# Tuning a nanobody against a UrcA family protein

A glutamate sits on a helix just past a short loop, its negative charge next to a patch of methionine, isoleucine and alanine. It marks the site considered here on a UrcA family protein from Pseudomonadota.

Target: MRFSFVLALSSALLLQACAPAYENGHLSRFINRERETRDACLRAQARQQDDRASAADTVGRAAAASCNAQNDRLIQAMSTADPSGEAEITEAIRKDATMQATRYVLHQRAYPESSSVPYPQ

Starting nanobody: DVQLVESGGGVVQPGGSLRLSCVASGYTLSGFPMGWYRQAPGKEREKVAHIYSDGSTSYADSAKGRFTISRDESKNTVYLQMNSLRPEDTAAYYCRAFDKNRLVFYWGQGTLVTVSS

This is the structural model for those sequences.
């Protein structure tokens, strides 16, 4: 790879800097904020709902269901100007919410975050 | 580290044809929904065509019957065949991938298509 990227001082730099920021920069920031907000909800609900006795995927599904509003906002943010045309995005995001919540349950069972005290079960 | 690089843009007469290519690097494009978008000067970026992981496709009304999206997984490449081009098809054309595992979009830097009489 040549340093055409190193020639960031050229006209290509101006187009590159304007184009990414203008064409999808604010959408990327909105998507990132919505993903972060959704992921924070998943972590909080996985911690709050985990009884340490139920199967991790059972707790994960319940945690994901408690974050439906955040998940729907992420779906909307990732569906471009055509929200009805992005069914695969919706399916992927809903599947990911359950998978990530389950991962958070498993992780906190293995590595208790605060106090380092194991929860009695 | 996913990169998408578009190519195949250029200047063409009305009624002509161009084939755009989008080569992905840094990961396998199979399993990614892919799309082509375009942005004319002074306009918002708009969807042109999508191809989903199951191979099904969808098109904007302005592209139906003239444009065809396809994919060659062995070359990690998505194509847009553009036929019967019109001056209103003049735009920068961008490839987009949806990484369904990371929940992010990847965009190419675009290739310019100019249709002029």
């Amino acid at each position: 790879m040549r340093f055409s990227f190193v020639l960031a001082l050229s006209s290509a730099l101006l187009l590159q800097a304007c184009a990414p920021a203008y064409e999808n920069g604010h959408l990327s920031r909105f998507i990132n904020r919505e993903r972060e907000t959704r992921d924070a909800c998943l972590r909080a609900q996985a911690r709050q709902q985990d009884d340490r006795a139920s199967a991790a995927d059972t707790v994960g599904r319940a945690a994901a269901a408690s974050c439906n509003a955040q998940n729907d906002r992420l779906i909307q943010a990732m569906s471009t100007a055509d929200p009805s045309g992005e069914a695969e995005i919706t399916e992927a995001i809903r599947k990911d919410a359950t998978m990530q919540a389950t991962r958070y349950v498993l992780h906190q069972r293995a590595y208790p975050e605060s106090s380092s005290v194991p929860y009695p079960q | 580290d996913v990169q998408l690089v578009e190519s195949g843009g250029g200047v063409v007469q009305p009624g002509g044809s161009l084939r755009l290519s989008c080569v992905a690097s840094g990961y396998t494009l199979s399993g990614f929904p892919m799309g082509w978008y375009r942005q004319a000067p002074g306009k918002e970026r708009e969807k042109v065509a999508h191809i989903y992981s199951d191979g099904s496709t969808s098109y904007a009304d302005s592209a139906k019957g003239r444009f065809t999206i396809s994919r060659d997984e062995s070359k990690n490449t998505v194509y847009l065949q553009m036929n019967s081009l019109r001056p209103e098809d003049t735009a920068a054309y961008y490839c987009r991938a949806f990484d369904k595992n990371r929940l992010v979009f990847y965009w190419g830097q675009g290739t310019l298509v100019t249709v002029s009489s």

All structures and binding outcomes here come from computation, and none has been measured. Residues are numbered sequentially along each chain, not by an antibody scheme.

That glutamate is the target's Glu88. The starting nanobody meets it with Pro33 of CDR1 and with Tyr52 and Ser53 of CDR2. From CDR3, Phe98, Leu103 and Phe105 cover the target's hydrophobic Ile31, Met78, Ile89, Ala92 and Ile93. Each trial mutates the parent, the best nanobody so far, and is compared with it.

## CDR2 and CDR3 along the helices

Trial 1 combines Ser53Lys with Phe98Val, and predicted binding is far weaker. In the parent, Ser53 hydrogen-bonds to the target's Glu88, and Phe98 rests on the target's Met78, Ile89 and Ala92. The variant cannot be placed reliably. Losing either the small hydroxyl or the broad ring could be responsible.

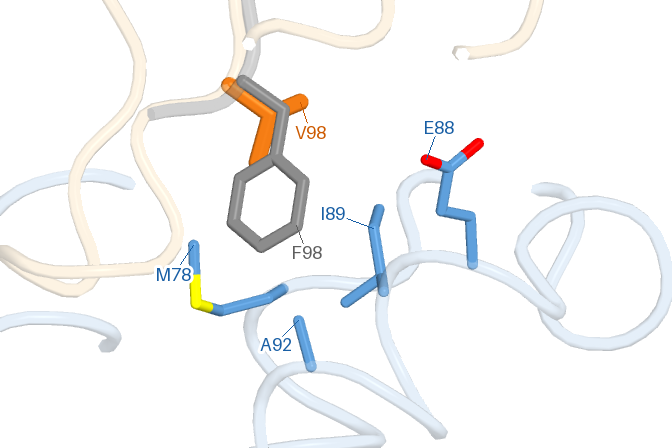
Phe98Val overlaid on the parent's pose near Met78, Glu88, Ile89 and Ala92, with the old side chain gray, the new one orange and target residues blue. These views use one predicted model apiece and draw its polar contacts as dashes; a bond that most other predictions lack is treated as absent in the text.

Trial 2, Tyr52Asp with Leu103Pro, is more likely to bind, by the model, and becomes the parent. Pro103 keeps leucine's backbone hydrogen bond to the target's Arg35 and its contacts with Ile93 and Asp96, adding Ala92. Asp52 puts a like charge beside the target's Glu88, where tyrosine lay. The nanobody also repositions, letting its Lys47 hydrogen-bond to the target's Ser84. These gains may outweigh any repulsion.

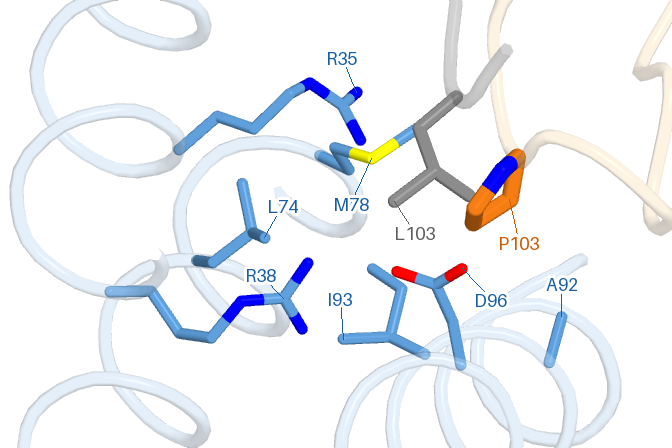
Leu103Pro beside the target's Arg35, Ala92, Ile93 and Asp96.

Trial 3 pairs Ser58Asp with Arg96Lys and is far less likely to bind, by the model. The parent's Ser58 makes no lasting contact, while its Arg96 forms a salt bridge with the target's Asp82. Lysine keeps the charge, yet no dependable complex emerges, and the contacts do not say why.

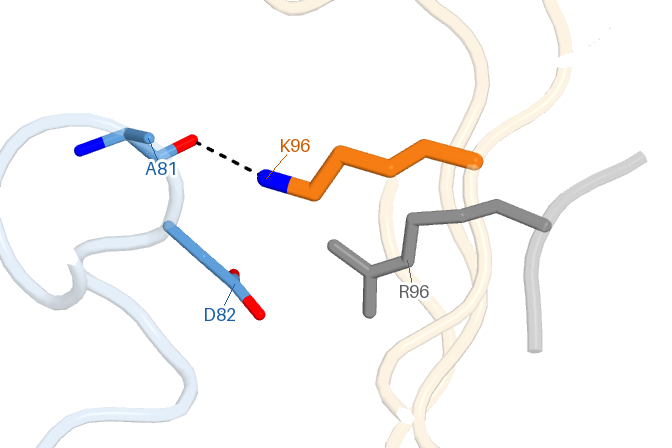
Arg96Lys near the target's Ala81 and Asp82.

Trial 4 brings Asp54Gly, Arg96Phe and Pro103Ile, and predicted binding is stronger. Position 54 stays clear of the target. Phe96 lies against the target's Asp82 without the salt bridge, and Ile103 extends proline's contacts to the target's Met78. As the nanobody resettles, its His50 meets the target's Ser84 and its Ser53 backbone bonds to Glu88. All three mutations are carried forward, with the credit unassigned.

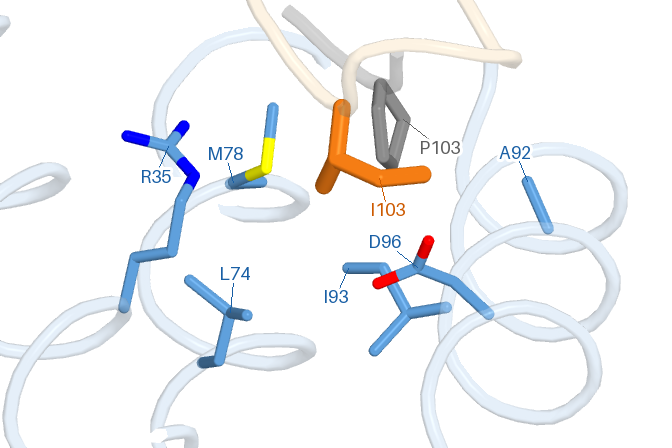
Pro103Ile among the target's Arg35, Met78, Ala92, Ile93 and Asp96.

## The hydrophobic patch and its rim

With Asp52Asn and Phe98Tyr, trial 5 has far weaker predicted binding and no trustworthy placement. Asparagine removes the like charge beside the target's Glu88, which looks helpful on paper. Tyrosine, however, brings a hydroxyl toward the target's Met78, Ile89 and Ala92, and burying it without a partner may be costly.

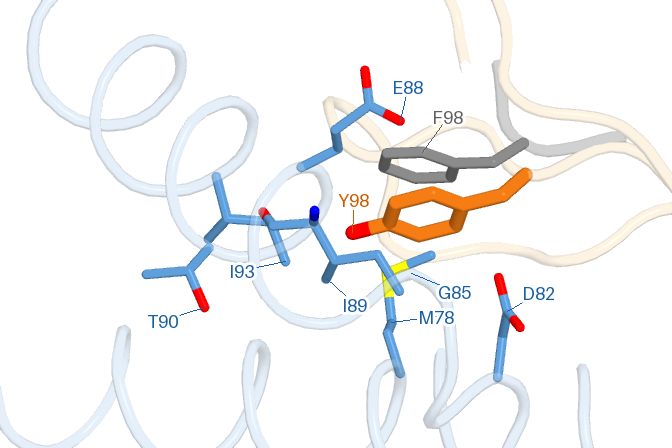
Phe98Tyr overlaid on the parent's pose near the target's Met78, Glu88 and Ile89.

Phe98Leu and Phe105Trp leave trial 6 far less likely to bind, by the model. The parent's Phe105 touches the target's Ile31, Met78, Ala81, Asp82 and Ile89, sharing Met78 and Ile89 with Phe98. Shrinking one side chain and enlarging the other gives no credible complex, suggesting that shape matters as well as hydrophobicity.

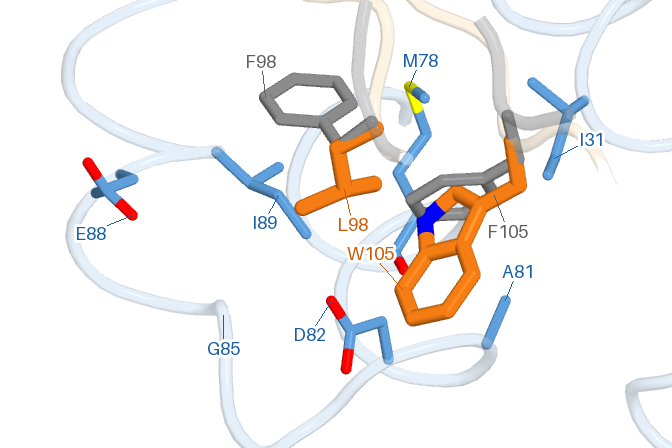
Phe105Trp and Phe98Leu overlaid on the parent's pose near the target's Ile31, Met78 and Ile89.

Trial 7 makes Leu29Ile, Asp52Arg and Phe96Arg, and predicted binding is weaker. Position 29 remains out of contact. In a shifted arrangement, Arg52 replaces the like-charge encounter with a hydrogen bond to the target's Ser84 backbone, and Arg96 restores the salt bridge to Asp82. These attractive-looking contacts do not explain the loss.

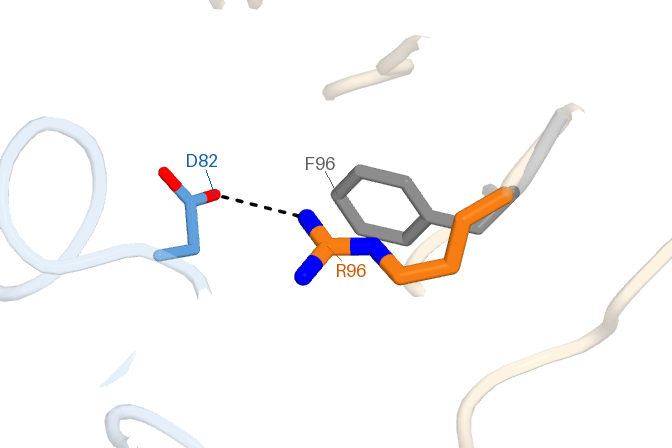
Phe96Arg beside the target's Asp82, with the parent overlaid on the new pose.

In trial 8, Lys100His and Arg102Ser make predicted binding far weaker, with no settled placement. The parent's Lys100 only grazes the target's Ala92, and its Arg102 only grazes Gln121. Such light contacts explain little, though losing positive charge near an acidic helix could matter.

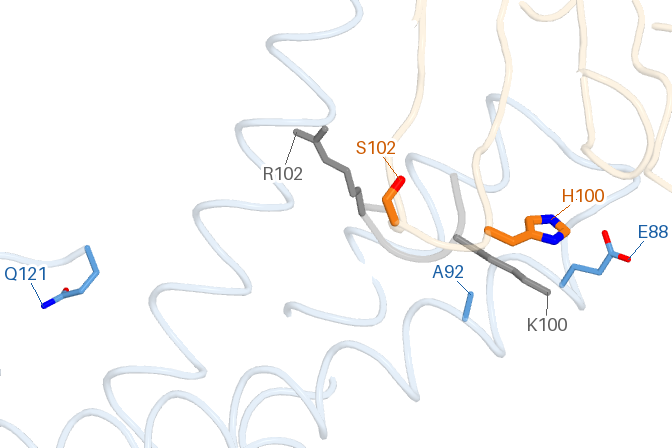
Lys100His and Arg102Ser with the target's Glu88, Ala92 and Gln121.

Trial 9, Ser53Asn plus Asn101Pro, is far less likely to bind, by the model, and its complex is uncertain. In the parent, Ser53 hydrogen-bonds to the target's Glu88, while Asn101 just brushes the target's Asp96. Asparagine may not reproduce serine's geometry, or proline may distort CDR3.

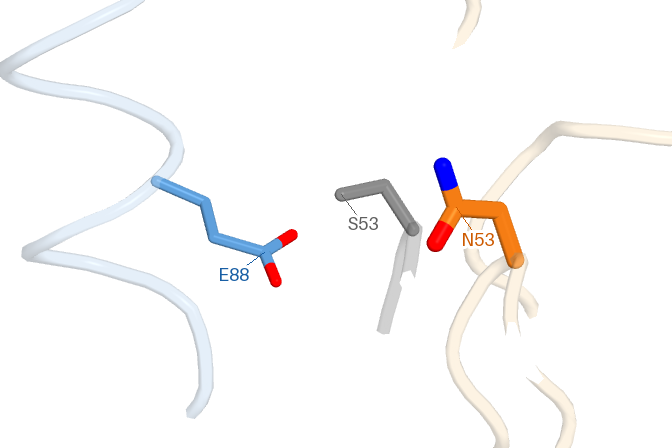
Ser53Asn next to the target's Glu88.

Predicted binding is far weaker in trial 10, which joins Phe98Leu, Arg102Ser and Phe105Leu. Both rings covering the target's Met78 and Ile89 go, along with arginine's glancing contact with the target's Gln121. No reliable arrangement remains, and the causes cannot be separated here.

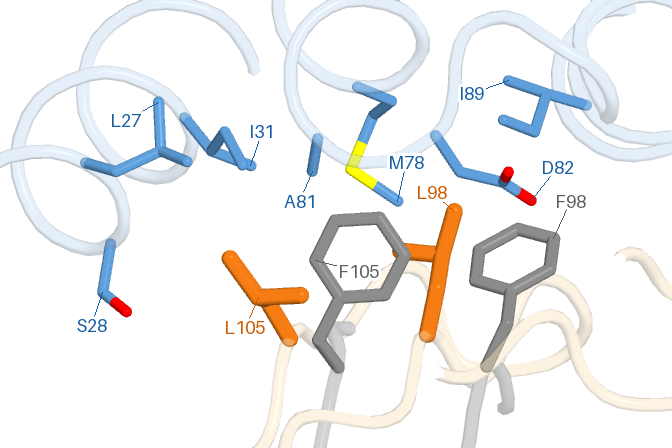
Phe105Leu and Phe98Leu near the target's Ile31, Met78, Ala81 and Ile89.

Trial 11 tests Phe105Leu alone, and the variant is far less likely to bind, by the model. It cannot be docked with confidence, so this mutation could account for trial 10 by itself. Leucine is hydrophobic but probably too small to span the target's Ile31, Met78, Ala81, Asp82 and Ile89 as the flat ring does.

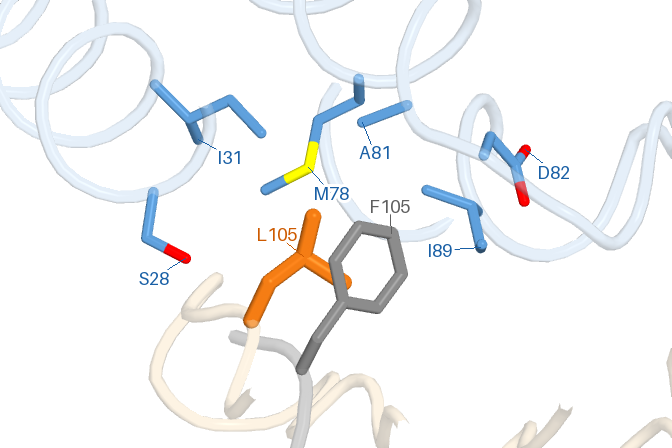
Phe105Leu among the target's Ile31, Met78, Ala81, Asp82 and Ile89.

Trial 12 couples Phe98Tyr with Ile103Asp, giving far weaker predicted binding and no dependable placement. Both mutations add polarity where the parent covers the target's Met78 and Ala92. Aspartate would also bring a negative charge toward the target's Asp96, which Ile103 touches.

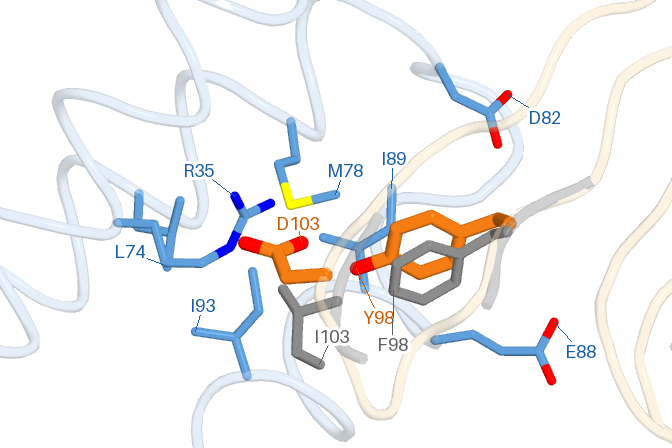
Ile103Asp and Phe98Tyr overlaid on the parent's pose near the target's Arg35, Met78, Ile89 and Ile93.

## The target's loop and the tip of CDR3

Trial 13 makes only Ser58Asp, and predicted binding is stronger, so this variant becomes the parent. Serine had no persistent contact, whereas the longer aspartate hydrogen-bonds to Ser84 in the target's loop, the likely source of the gain. The same mutation was part of the losing pair in trial 3, on an earlier parent, so a joint loss need not condemn each member.

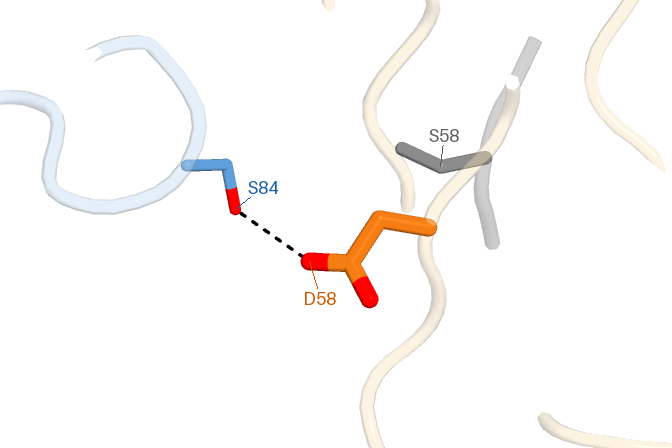
Ser58Asp beside the target's Ser84.

Ile103Pro, in trial 14, leaves predicted binding about the same, and the parent stays. Proline gives up the target's Met78 but keeps Ala92, Ile93, Asp96 and the backbone hydrogen bond to Arg35. The Met78 contact seems dispensable at this position.

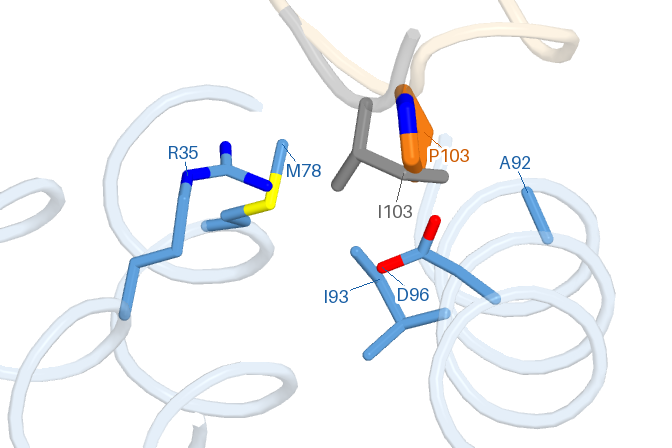
Ile103Pro with the target's Arg35, Met78, Ala92, Ile93 and Asp96.

With Phe96Arg alone, trial 15 is less likely to bind, by the model. Both side chains lie against the target's Asp82, and arginine adds a salt bridge. That bridge may not repay the cost of stripping water from the bulky charged group. The mutation may also have contributed to the loss in trial 7.

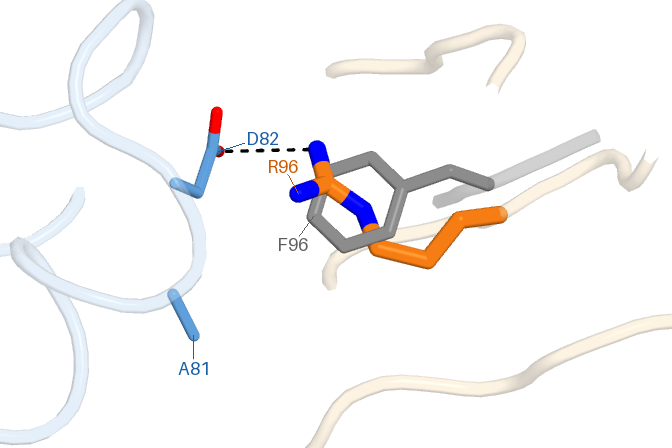
Phe96Arg near the target's Ala81 and Asp82.

Trial 16 combines Leu29Phe, Arg102Glu and Ile103Pro, and predicted binding is weaker. Position 29 still misses the target. Pro103 again gives up the target's Met78, which was harmless in trial 14. Glu102 now skims the target's Asp96, where arginine made no lasting contact, so charge repulsion is a plausible cause.

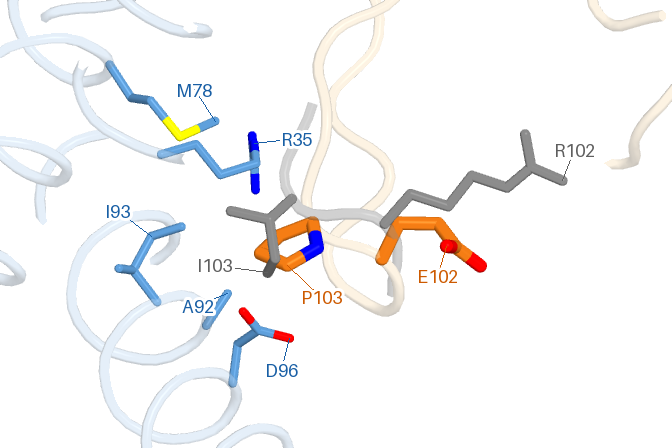
Ile103Pro and Arg102Glu near the target's Arg35, Ile93 and Asp96.

Pro33Thr, Ser53Arg and Ile103Val make trial 17 far less likely to bind, by the model, with no credible placement. The first two replace residues that hold the target's Glu88, and the third trims a side chain lying on the target's Met78, Ala92 and Ile93. Arginine complements glutamate in charge but may be too long for serine's place.

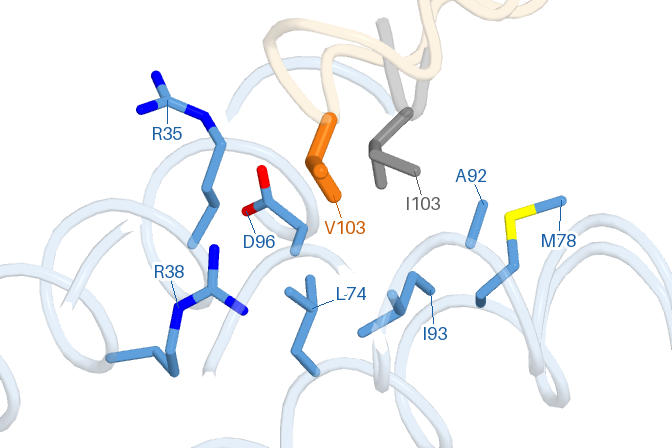
Ile103Val among the target's Arg35, Met78, Ala92, Ile93 and Asp96.

For trial 18, Asp52Tyr with Ile103Asn, predicted binding is far weaker and the complex is unresolved. Tyrosine removes the like charge near the target's Glu88, but its bulk may no longer suit the repositioned nanobody. Asparagine puts a polar amide where isoleucine covered the target's Met78, Ala92 and Ile93.

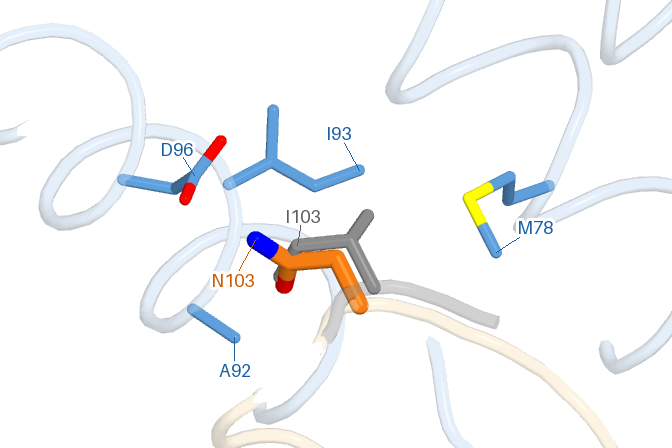
Ile103Asn overlaid on the parent's pose near the target's Met78, Ala92, Ile93 and Asp96.

Trial 19 joins Phe32Gln, Phe96Lys and Ile103Pro, and predicted binding is stronger, so all three are kept. Position 32 has no stable contact before or after, and Pro103 behaves as in trial 14. Lys96 stays against the target's Asp82 and adds a hydrogen bond to the Ala81 backbone, which arginine did not make. Elsewhere, the nanobody's Lys100 gains a salt bridge to the target's Glu88. These bonds may explain the gain, though neither Phe32Gln nor Phe96Lys is tested alone.

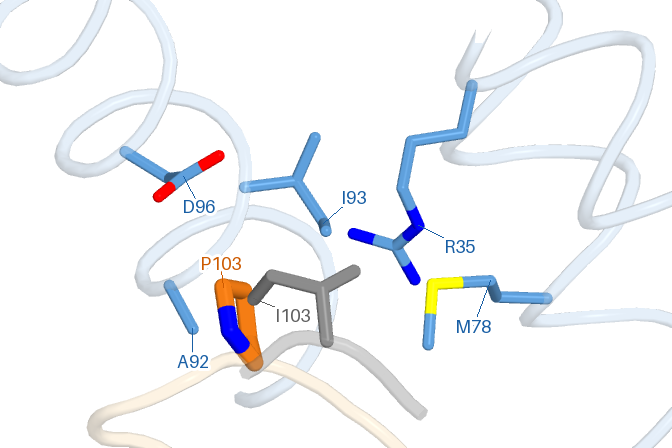
Ile103Pro against the target's Arg35, Ala92, Ile93 and Asp96.

## The whole interface

The trial 19 variant is the best overall, with a confidently modelled interface and far stronger predicted binding than the starting nanobody. Its net mutations are Phe32Gln, Tyr52Asp, Asp54Gly, Ser58Asp, Arg96Lys and Leu103Pro.

Final nanobody: DVQLVESGGGVVQPGGSLRLSCVASGYTLSGQPMGWYRQAPGKEREKVAHIDSGGSTDYADSAKGRFTISRDESKNTVYLQMNSLRPEDTAAYYCKAFDKNRPVFYWGQGTLVTVSS

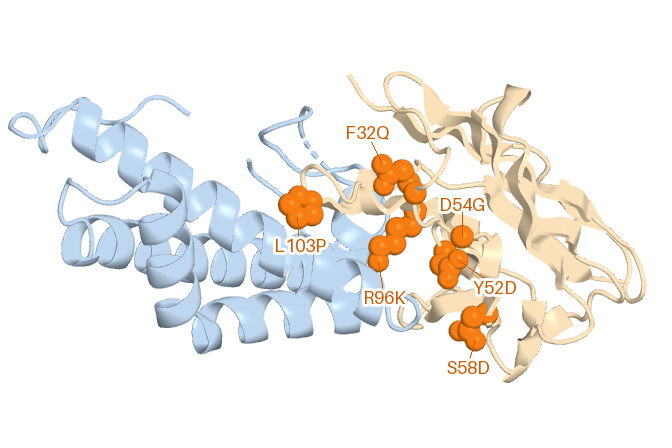
The final complex, with the target pale blue, the nanobody pale orange and side chains that differ from the start as orange spheres.

Over the target's hydrophobic patch, the predictions favor phenylalanine at nanobody positions 98 and 105. The evidence is direct for Phe105. Every replacement of Phe98 fares badly too, but always alongside other mutations. At 103 they favor isoleucine or proline, covering the target's Ala92 and Ile93 while the backbone bonds to Arg35.

Around the target's Glu88, they favor keeping the nanobody's Pro33, the small hydrogen-bonding Ser53 and the positive Lys100, although none is varied alone. Asp52 is tolerated despite its charge.

Along the target's loop, they favor polar partners. The nanobody's Asp58 and Lys47 bond to Ser84, with His50 alongside, while its Tyr37 and Lys96 engage Ala81 and Asp82. Phenylalanine also serves at 96, where it outperforms arginine.

The predictions argue against shrinking Phe105 and, more tentatively, against polar side chains at 98 or 103, larger ones at 53, and removing or reversing the positive charges at 100 and 102.